User: The target is a putative pre-16S rRNA nuclease from Bacillota.

Target sequence: MSRVMGVDFGDVRTGIALSDPSGFLASTLCTITETDMKKVAAQVAALAAQHAVSAIVIGYPKNMNNTLGPRVEKTLAFRDELAGLTGCELVLRDERCTTISATRQLNDTNTRGKKRKAVLDAVAATIILQDYLDSMAR

Starting antibody Fv, numbered sequentially along each chain (H: heavy, L: light; target residues take no prefix): VH: EVQLVESGGGLVQPGGSLRLSCAASGLTLSDYTMSWVRQAPGKGLEWVSVFRDSGRTRNADSVKGRFTISRDNSKNTLYLQMNSLRAEDTAVYYCARFDYLHYFDVWGQGTTVTVSS VL: DIQMTQSPSSLSASVGDRVTITCRASQSIGIWVNWYQQKPGKAPKLLIYAADFLESGVPSRFSGSGSGTDFTLTISSLQPEDFAIYYCQEGFTEGGEITFGPGTKVDIK

Backbone model:
């Protein structure tokens, strides 16, 4: 078994999560603060190599009416940059698949203070990865 | 107000079985990852088992094969079935909510299990 | 699995003293440490998460710091109600296991 990485790509802050080797729990790894998409992709690829990751799950932020917003276009461009830097399987995960429990837990975390932007970004990546891991076991 | 109430503790002989319950109010258990954490007399805290909101479960190595965590959504209750009990399983057992940042923010008051001949 | 140690194992201090408790992880865990207070006969209570974020309702005399392998919990001015055992816990969960430190007992004189 190998680890899976979760990525919540953002314009300034990109959240990174990592699974345990058995794929049971997603843990928060770090937040990358960087506006240059190519530099973000290089850092993600380096982290994936460092942790012997076999797959990278990238959040895919479709609108609730199934339309594609500008953020999806940036995410797809990021995925394309990353594809050139790693041999990992790249998986797009529709963020609309978030369960009610994940949404409630994210909301609880978001209300805990104003100094928590890096933590909030990391929580999002963790939720994305955890949702993926749970879907694979079913 | 969120509340977790454990029950089902007691005195049991080695090799015996016991089922613990954790009744929740003020939260819907199926929305959250829940866990059992125990504390032996005079000792520290030890994680025992986790039930993910998705239904996936994991036991600590110390209880693997002997303990089973489960949830009844209609009763909003978490369970811990403990089999093949040993003296070292003697502890106060807490039910706790475990979140995505991997901390325990809501705790019950605990139920005591004593494994003694 | 990650092993967590705490220092000291116990201490006694006077009301008003500054108290510092340390926690060390066997490998780097970033900022992902949580702190709990447990009073005699009571369940643990979350104080601090992610190294330095204070849980709602926790007095401001409690603070946390650290990253990597070394973390501290500080009580800036010890109060009589702070008599308790304090536990750290790693939130990195290597191998799917969740690990607590052995605890630090604080007695107030």

Model: Structures and outcomes here are computed, not measured, so each effect on binding reflects how a predictive model judges the interface.

User: What does L:G30I do?

Model: It comes out ahead in the prediction and becomes the working design. In CDR-L1, L:Gly30 has no stable contact with the target, whereas isoleucine rests against Leu29 on a target strand. Nearby, L:Ile31 gains Val119 and L:Asp52 forms a salt bridge with Lys117. Pairing two hydrophobic side chains probably helps, though the neighboring gains may contribute.

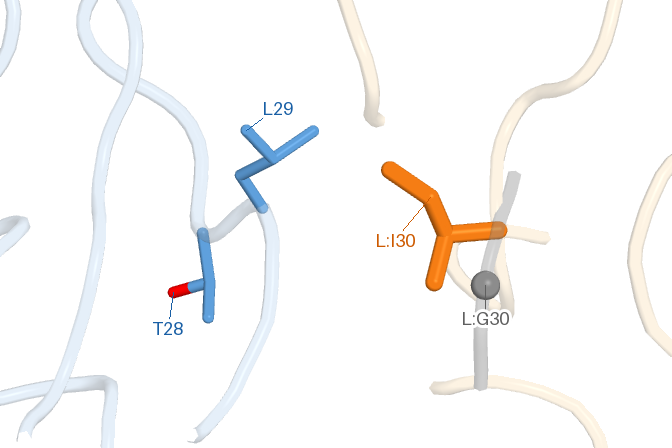
L:G30I beside target Thr28 and Leu29, with the old side chain gray, the new one orange and target residues blue. In every panel, a dashed line is a polar contact in that particular model; the text follows the consensus of the predictions, so the two can differ.

User: How about L:F53L in CDR-L2?

Model: This change is predicted to be neutral and is not kept. Phenylalanine lies against Lys117 and Leu120; leucine keeps Leu120 and trades Lys117 for Lys115. A nonpolar side chain without a ring apparently serves as well here.

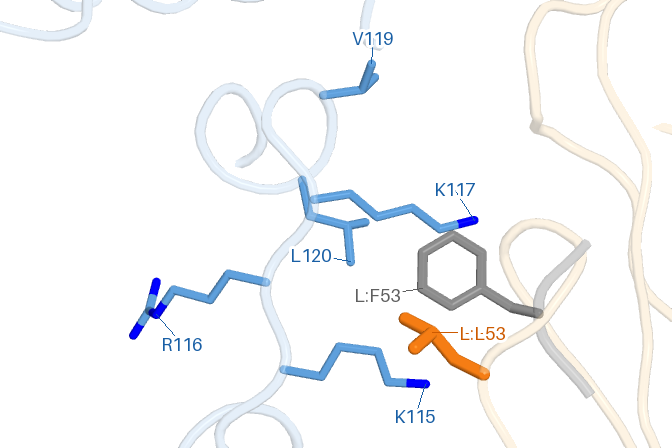
L:F53L with target Lys115, Lys117 and Leu120.

User: And its neighbor, L:D52Y?

Model: The variant comes out behind in the prediction. Tyrosine gives up the salt bridge to Lys117 and finds no lasting partner, while L:Phe53 also loses that lysine. The missing charge pair is the likely cost, and L:Asp52 stays.

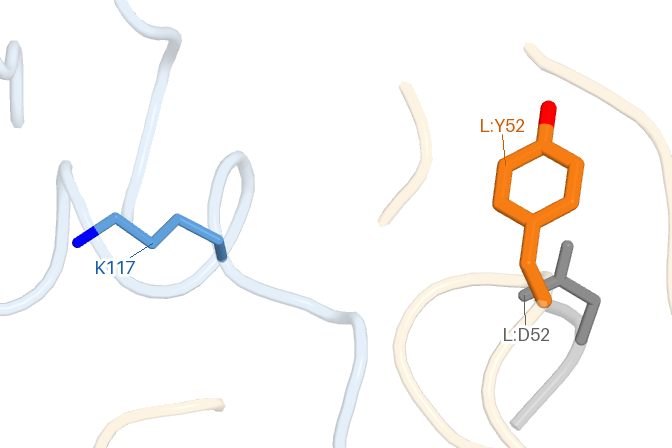
L:D52Y with target Lys117.

User: What happens with L:T93G?

Model: It is predicted to be beneficial and joins the working design. L:Thr93 in CDR-L3 sits against Leu25, while glycine only grazes Asp20, Leu25 and Ser27. However, framework residue H:Trp47 now reaches Leu25, and H:Tyr100 gains Ala102 and Gln130 while losing Thr109 and Val123. Removing the side chain may let the surrounding residues settle more favorably.

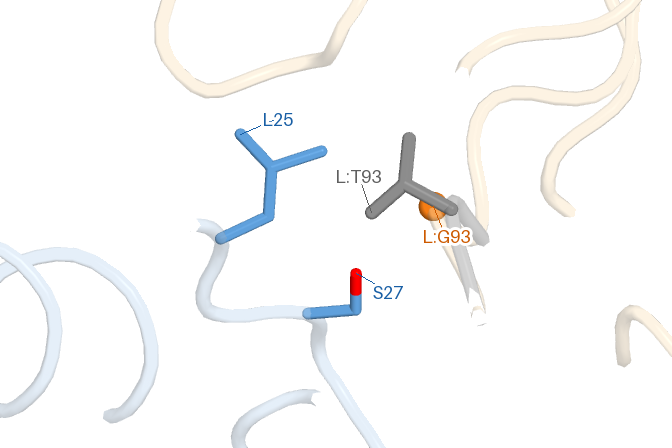
L:T93G with target Leu25 and Ser27.

User: What about H:Y100Q in CDR-H3?

Model: The prediction puts it behind, so tyrosine stays. H:Tyr100 spans Ala102, Gln105, Ile127 and Gln130 on the target's helices, and glutamine retains only Gln105 and Ile127. A broad aromatic ring seems to cover this partly nonpolar surface better than a slim, polar side chain.

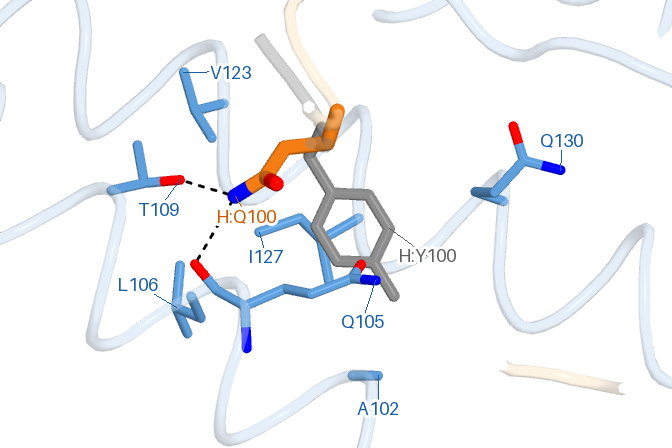
H:Y100Q with target Ala102, Gln105, Ile127 and Gln130.

User: How does H:D53T fare?

Model: It comes out level in the prediction and is set aside. In CDR-H2, H:Asp53 hydrogen bonds to Gln105 but lies near the similarly charged Asp134. Threonine merely brushes Thr99 and Ser101. Losing the bond and relieving the repulsion may cancel out.

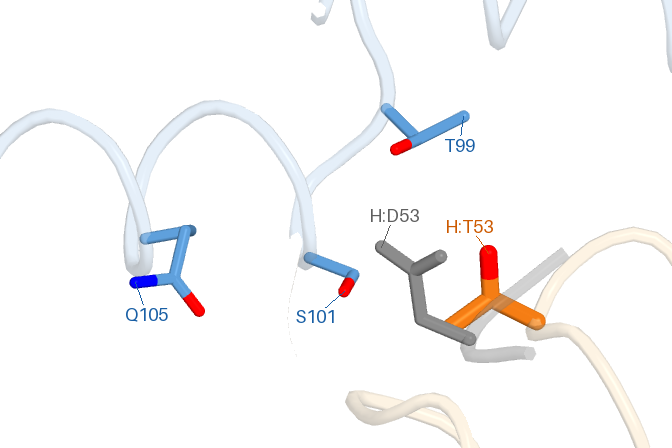
H:D53T with target Thr99, Ser101 and Gln105.

User: What does H:R56W do in the same loop?

Model: It is predicted to be deleterious and is dropped. H:Arg56 hydrogen bonds to the Gly23 backbone, forms a salt bridge with Asp134, and lies along Phe24 and Ala137. Tryptophan keeps only Phe24 and Ala137, and L:Phe92 loses its backbone hydrogen bond to Ser27. The bulky ring may be awkward to accommodate.

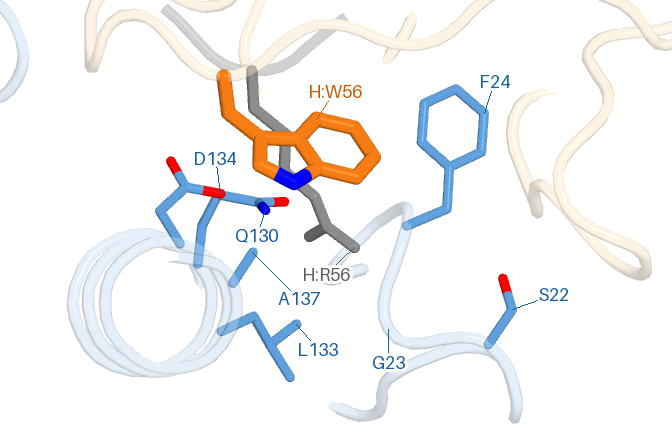
H:R56W with target Gly23, Phe24, Asp134 and Ala137.

User: And H:R56Q?

Model: This variant also comes out behind in the prediction, leaving arginine in place. Of the arginine's partners, glutamine retains just Ala137. It is far less bulky than tryptophan, so size alone cannot explain both results.

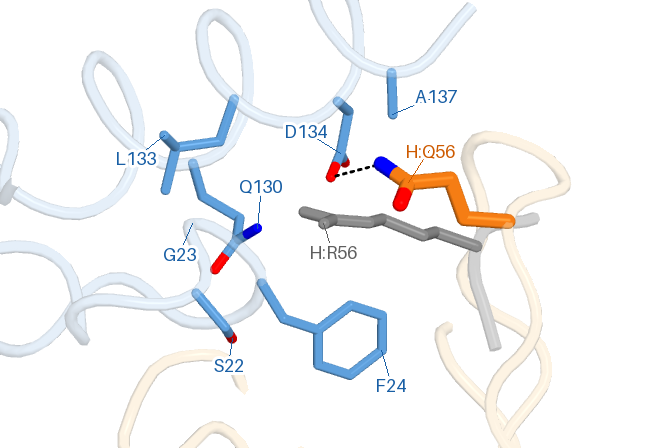
H:R56Q with target Gly23, Phe24, Asp134 and Ala137.

User: What about L:E94T in CDR-L3?

Model: The change is predicted to be neutral, and the working design keeps glutamate. The salt bridge from L:Glu94 to Arg3 gives way to hydrogen bonds with the same arginine, while L:Gly96 loses its backbone bond to Asp20. An uncharged polar partner appears adequate for Arg3.

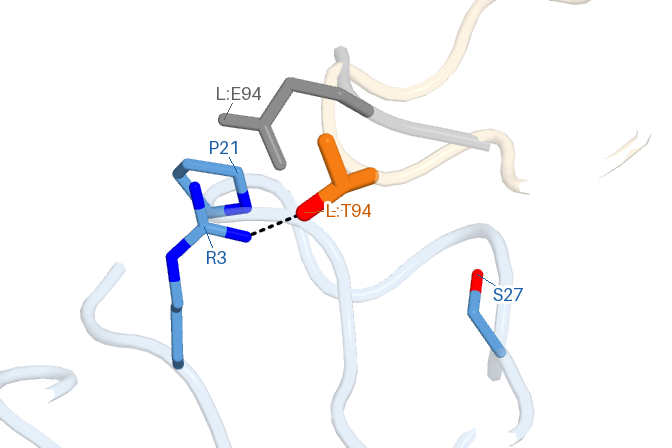
L:E94T with target Arg3, Pro21 and Ser27.

User: How does H:D99F turn out?

Model: It comes out ahead in the prediction and is carried forward. H:Asp99 in CDR-H3 has no persistent target contact, but phenylalanine lies against Arg104 and Gln105 on a helix. In CDR-H1, H:Asp31 gains Ile100 and H:Tyr32 gains Ser101. Aromatic rings can stack against arginine and glutamine side chains, which plausibly outweighs H:Arg97 now lying near the positive Arg104.

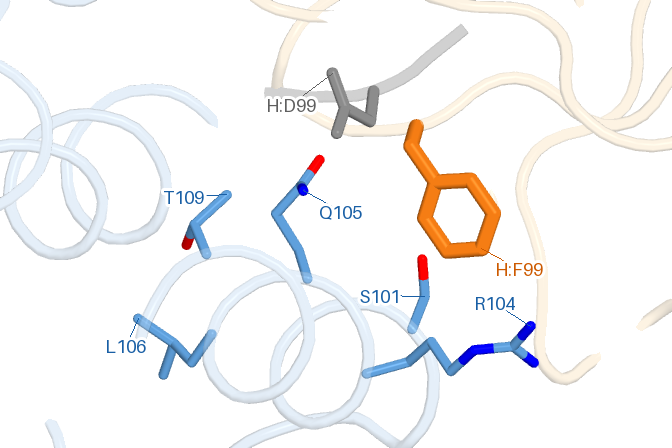
H:D99F with target Ser101, Arg104 and Gln105.

User: What is the effect of H:Y32Q?

Model: It is predicted to be strongly deleterious and is not adopted. H:Tyr32 rests on Ile100 and Ser101, whereas glutamine only skims Ser101 and Arg104. H:Asp31 also loses Ile100 and H:Phe99 loses Arg104, and new hydrogen bonds to Ser101 do not compensate. The tyrosine ring probably supports the whole cluster of contacts on this helix.

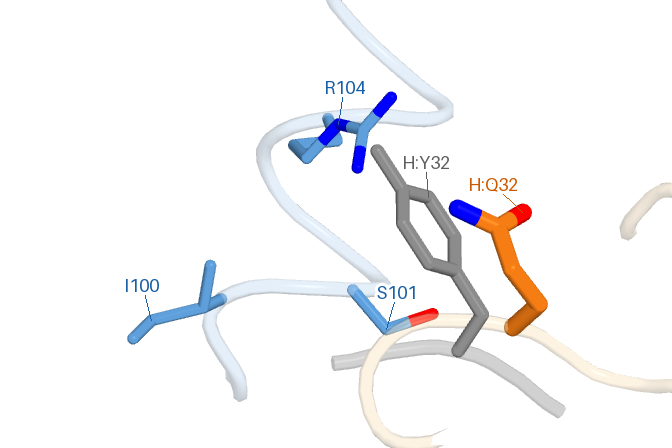
H:Y32Q with target Ile100, Ser101 and Arg104.

User: What about H:R56S?

Model: The prediction has it about even with the working design, which keeps arginine. Serine gives up the Gly23 hydrogen bond, the Phe24 contact and the salt bridge, only grazing Asp134, Ala137 and Arg138. Those interactions therefore seem dispensable, at least in this design. The contacts do not explain why serine is tolerated when glutamine is not, although the glutamine variant lacks H:Phe99.

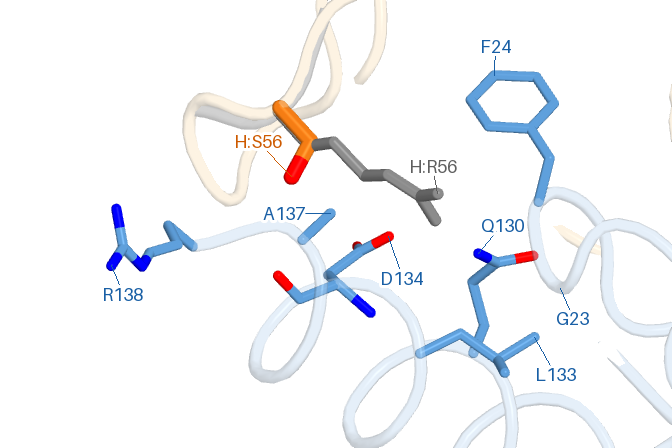
H:R56S with target Phe24, Asp134, Ala137 and Arg138.

User: And L:D52S?

Model: It comes out behind in the prediction, so aspartate remains. Serine loses the Lys117 salt bridge and makes no regular contact of its own. With both a small and a large uncharged replacement faring worse, the negative charge looks like the useful feature.

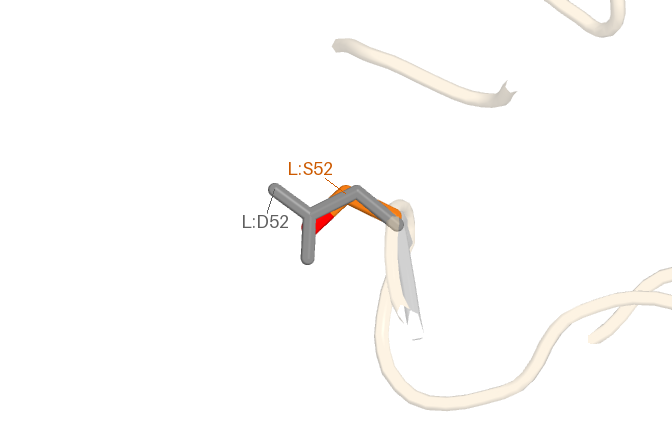
L:D52S, with the old binder laid onto the new pose and no target residue close enough to be drawn.

User: What does H:H102Y do in CDR-H3?

Model: This variant comes out far behind in the prediction and is discarded. H:His102 touches Leu25 and hydrogen bonds to the Ala26 backbone. Tyrosine keeps both, adds contact with Ala26 and Ser27, and hydrogen bonds to Gln130. Elsewhere, H:Trp47 loses Leu25 and L:Ile31 loses Lys117. The larger ring may crowd the strand, but the contacts do not account for so large a drop.

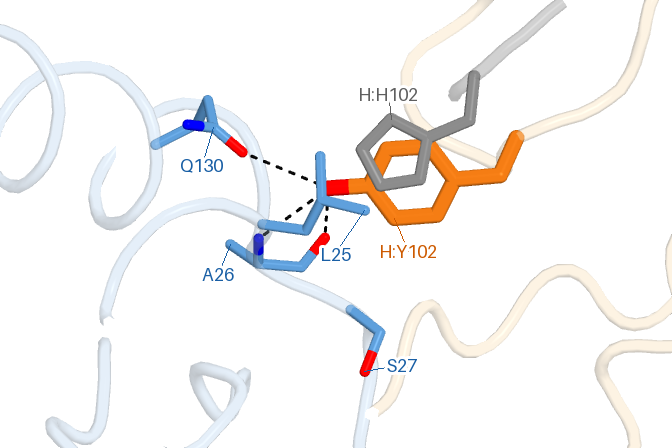
H:H102Y with target Leu25, Ala26, Ser27 and Gln130.

User: How about H:R56Y?

Model: It is predicted to be strongly deleterious, and arginine stays. Tyrosine lies against Phe24, Asp134 and Ala137 without the arginine's hydrogen bond or salt bridge. The pose shifts, with H:Asp31 losing Ile100, H:Tyr32 losing Ser101 and H:Trp47 losing Leu25. Since serine is tolerated without those polar bonds, the ring's disturbance of the wider interface is the likelier cause.

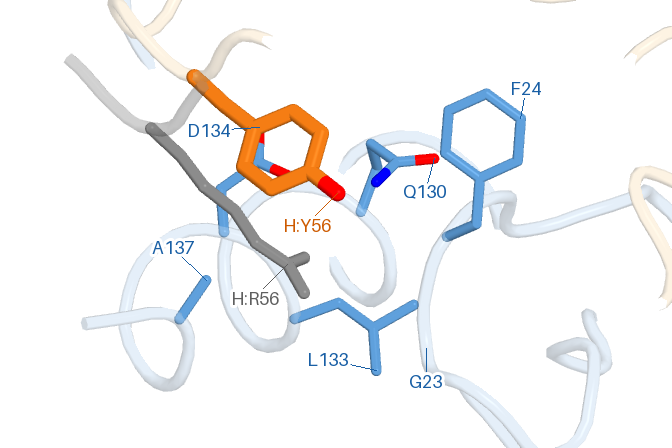
H:R56Y with target Gly23, Phe24, Asp134 and Ala137.

User: Which design is best overall?

Model: The one carrying L:G30I + L:T93G + H:D99F. It comes out far ahead of the start in the prediction, and its interface is modelled with confidence.

Final sequence: VH: EVQLVESGGGLVQPGGSLRLSCAASGLTLSDYTMSWVRQAPGKGLEWVSVFRDSGRTRNADSVKGRFTISRDNSKNTLYLQMNSLRAEDTAVYYCARFFYLHYFDVWGQGTTVTVSS VL: DIQMTQSPSSLSASVGDRVTITCRASQSIIIWVNWYQQKPGKAPKLLIYAADFLESGVPSRFSGSGSGTDFTLTISSLQPEDFAIYYCQEGFGEGGEITFGPGTKVDIK

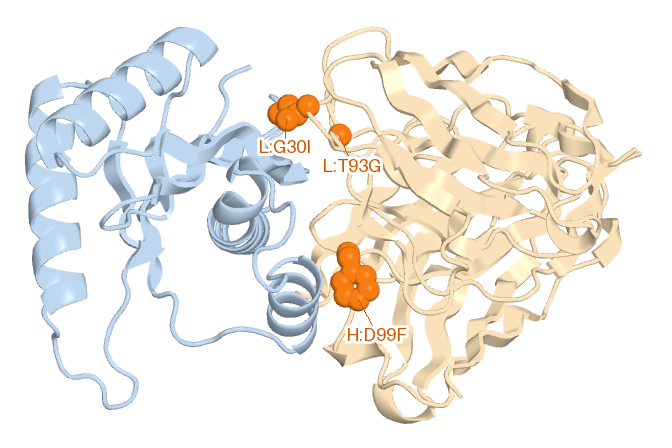
The whole final complex, with the target pale blue, the binder pale orange and side chains that differ from the start as orange spheres.

User: What does this target want from a binder?

Model: The predictions favor aromatic rings against the helix running from Ile100 to Gln105: H:Tyr32, H:Phe99 and H:Tyr100, which also reaches Ile127 and Gln130. Along the strand from Leu25 to Leu29, they favor a hydrophobic L:Ile30, a glycine at L:93 and the compact histidine at H:102. Lys117 appears to want a negative partner at L:52. H:Arg52 pairing with Asp134 and L:Trp32 bonding to the Thr28 backbone also feature in the modelled interface, but no variant tests them.

There is predicted latitude for leucine at L:53, threonine at L:94 or H:53, and serine at H:56. The predictions argue against glutamine in place of H:Tyr32 or H:Tyr100, an uncharged residue at L:52, aromatic rings or glutamine at H:56, and tyrosine at H:102, where extra contacts come with a much poorer predicted result.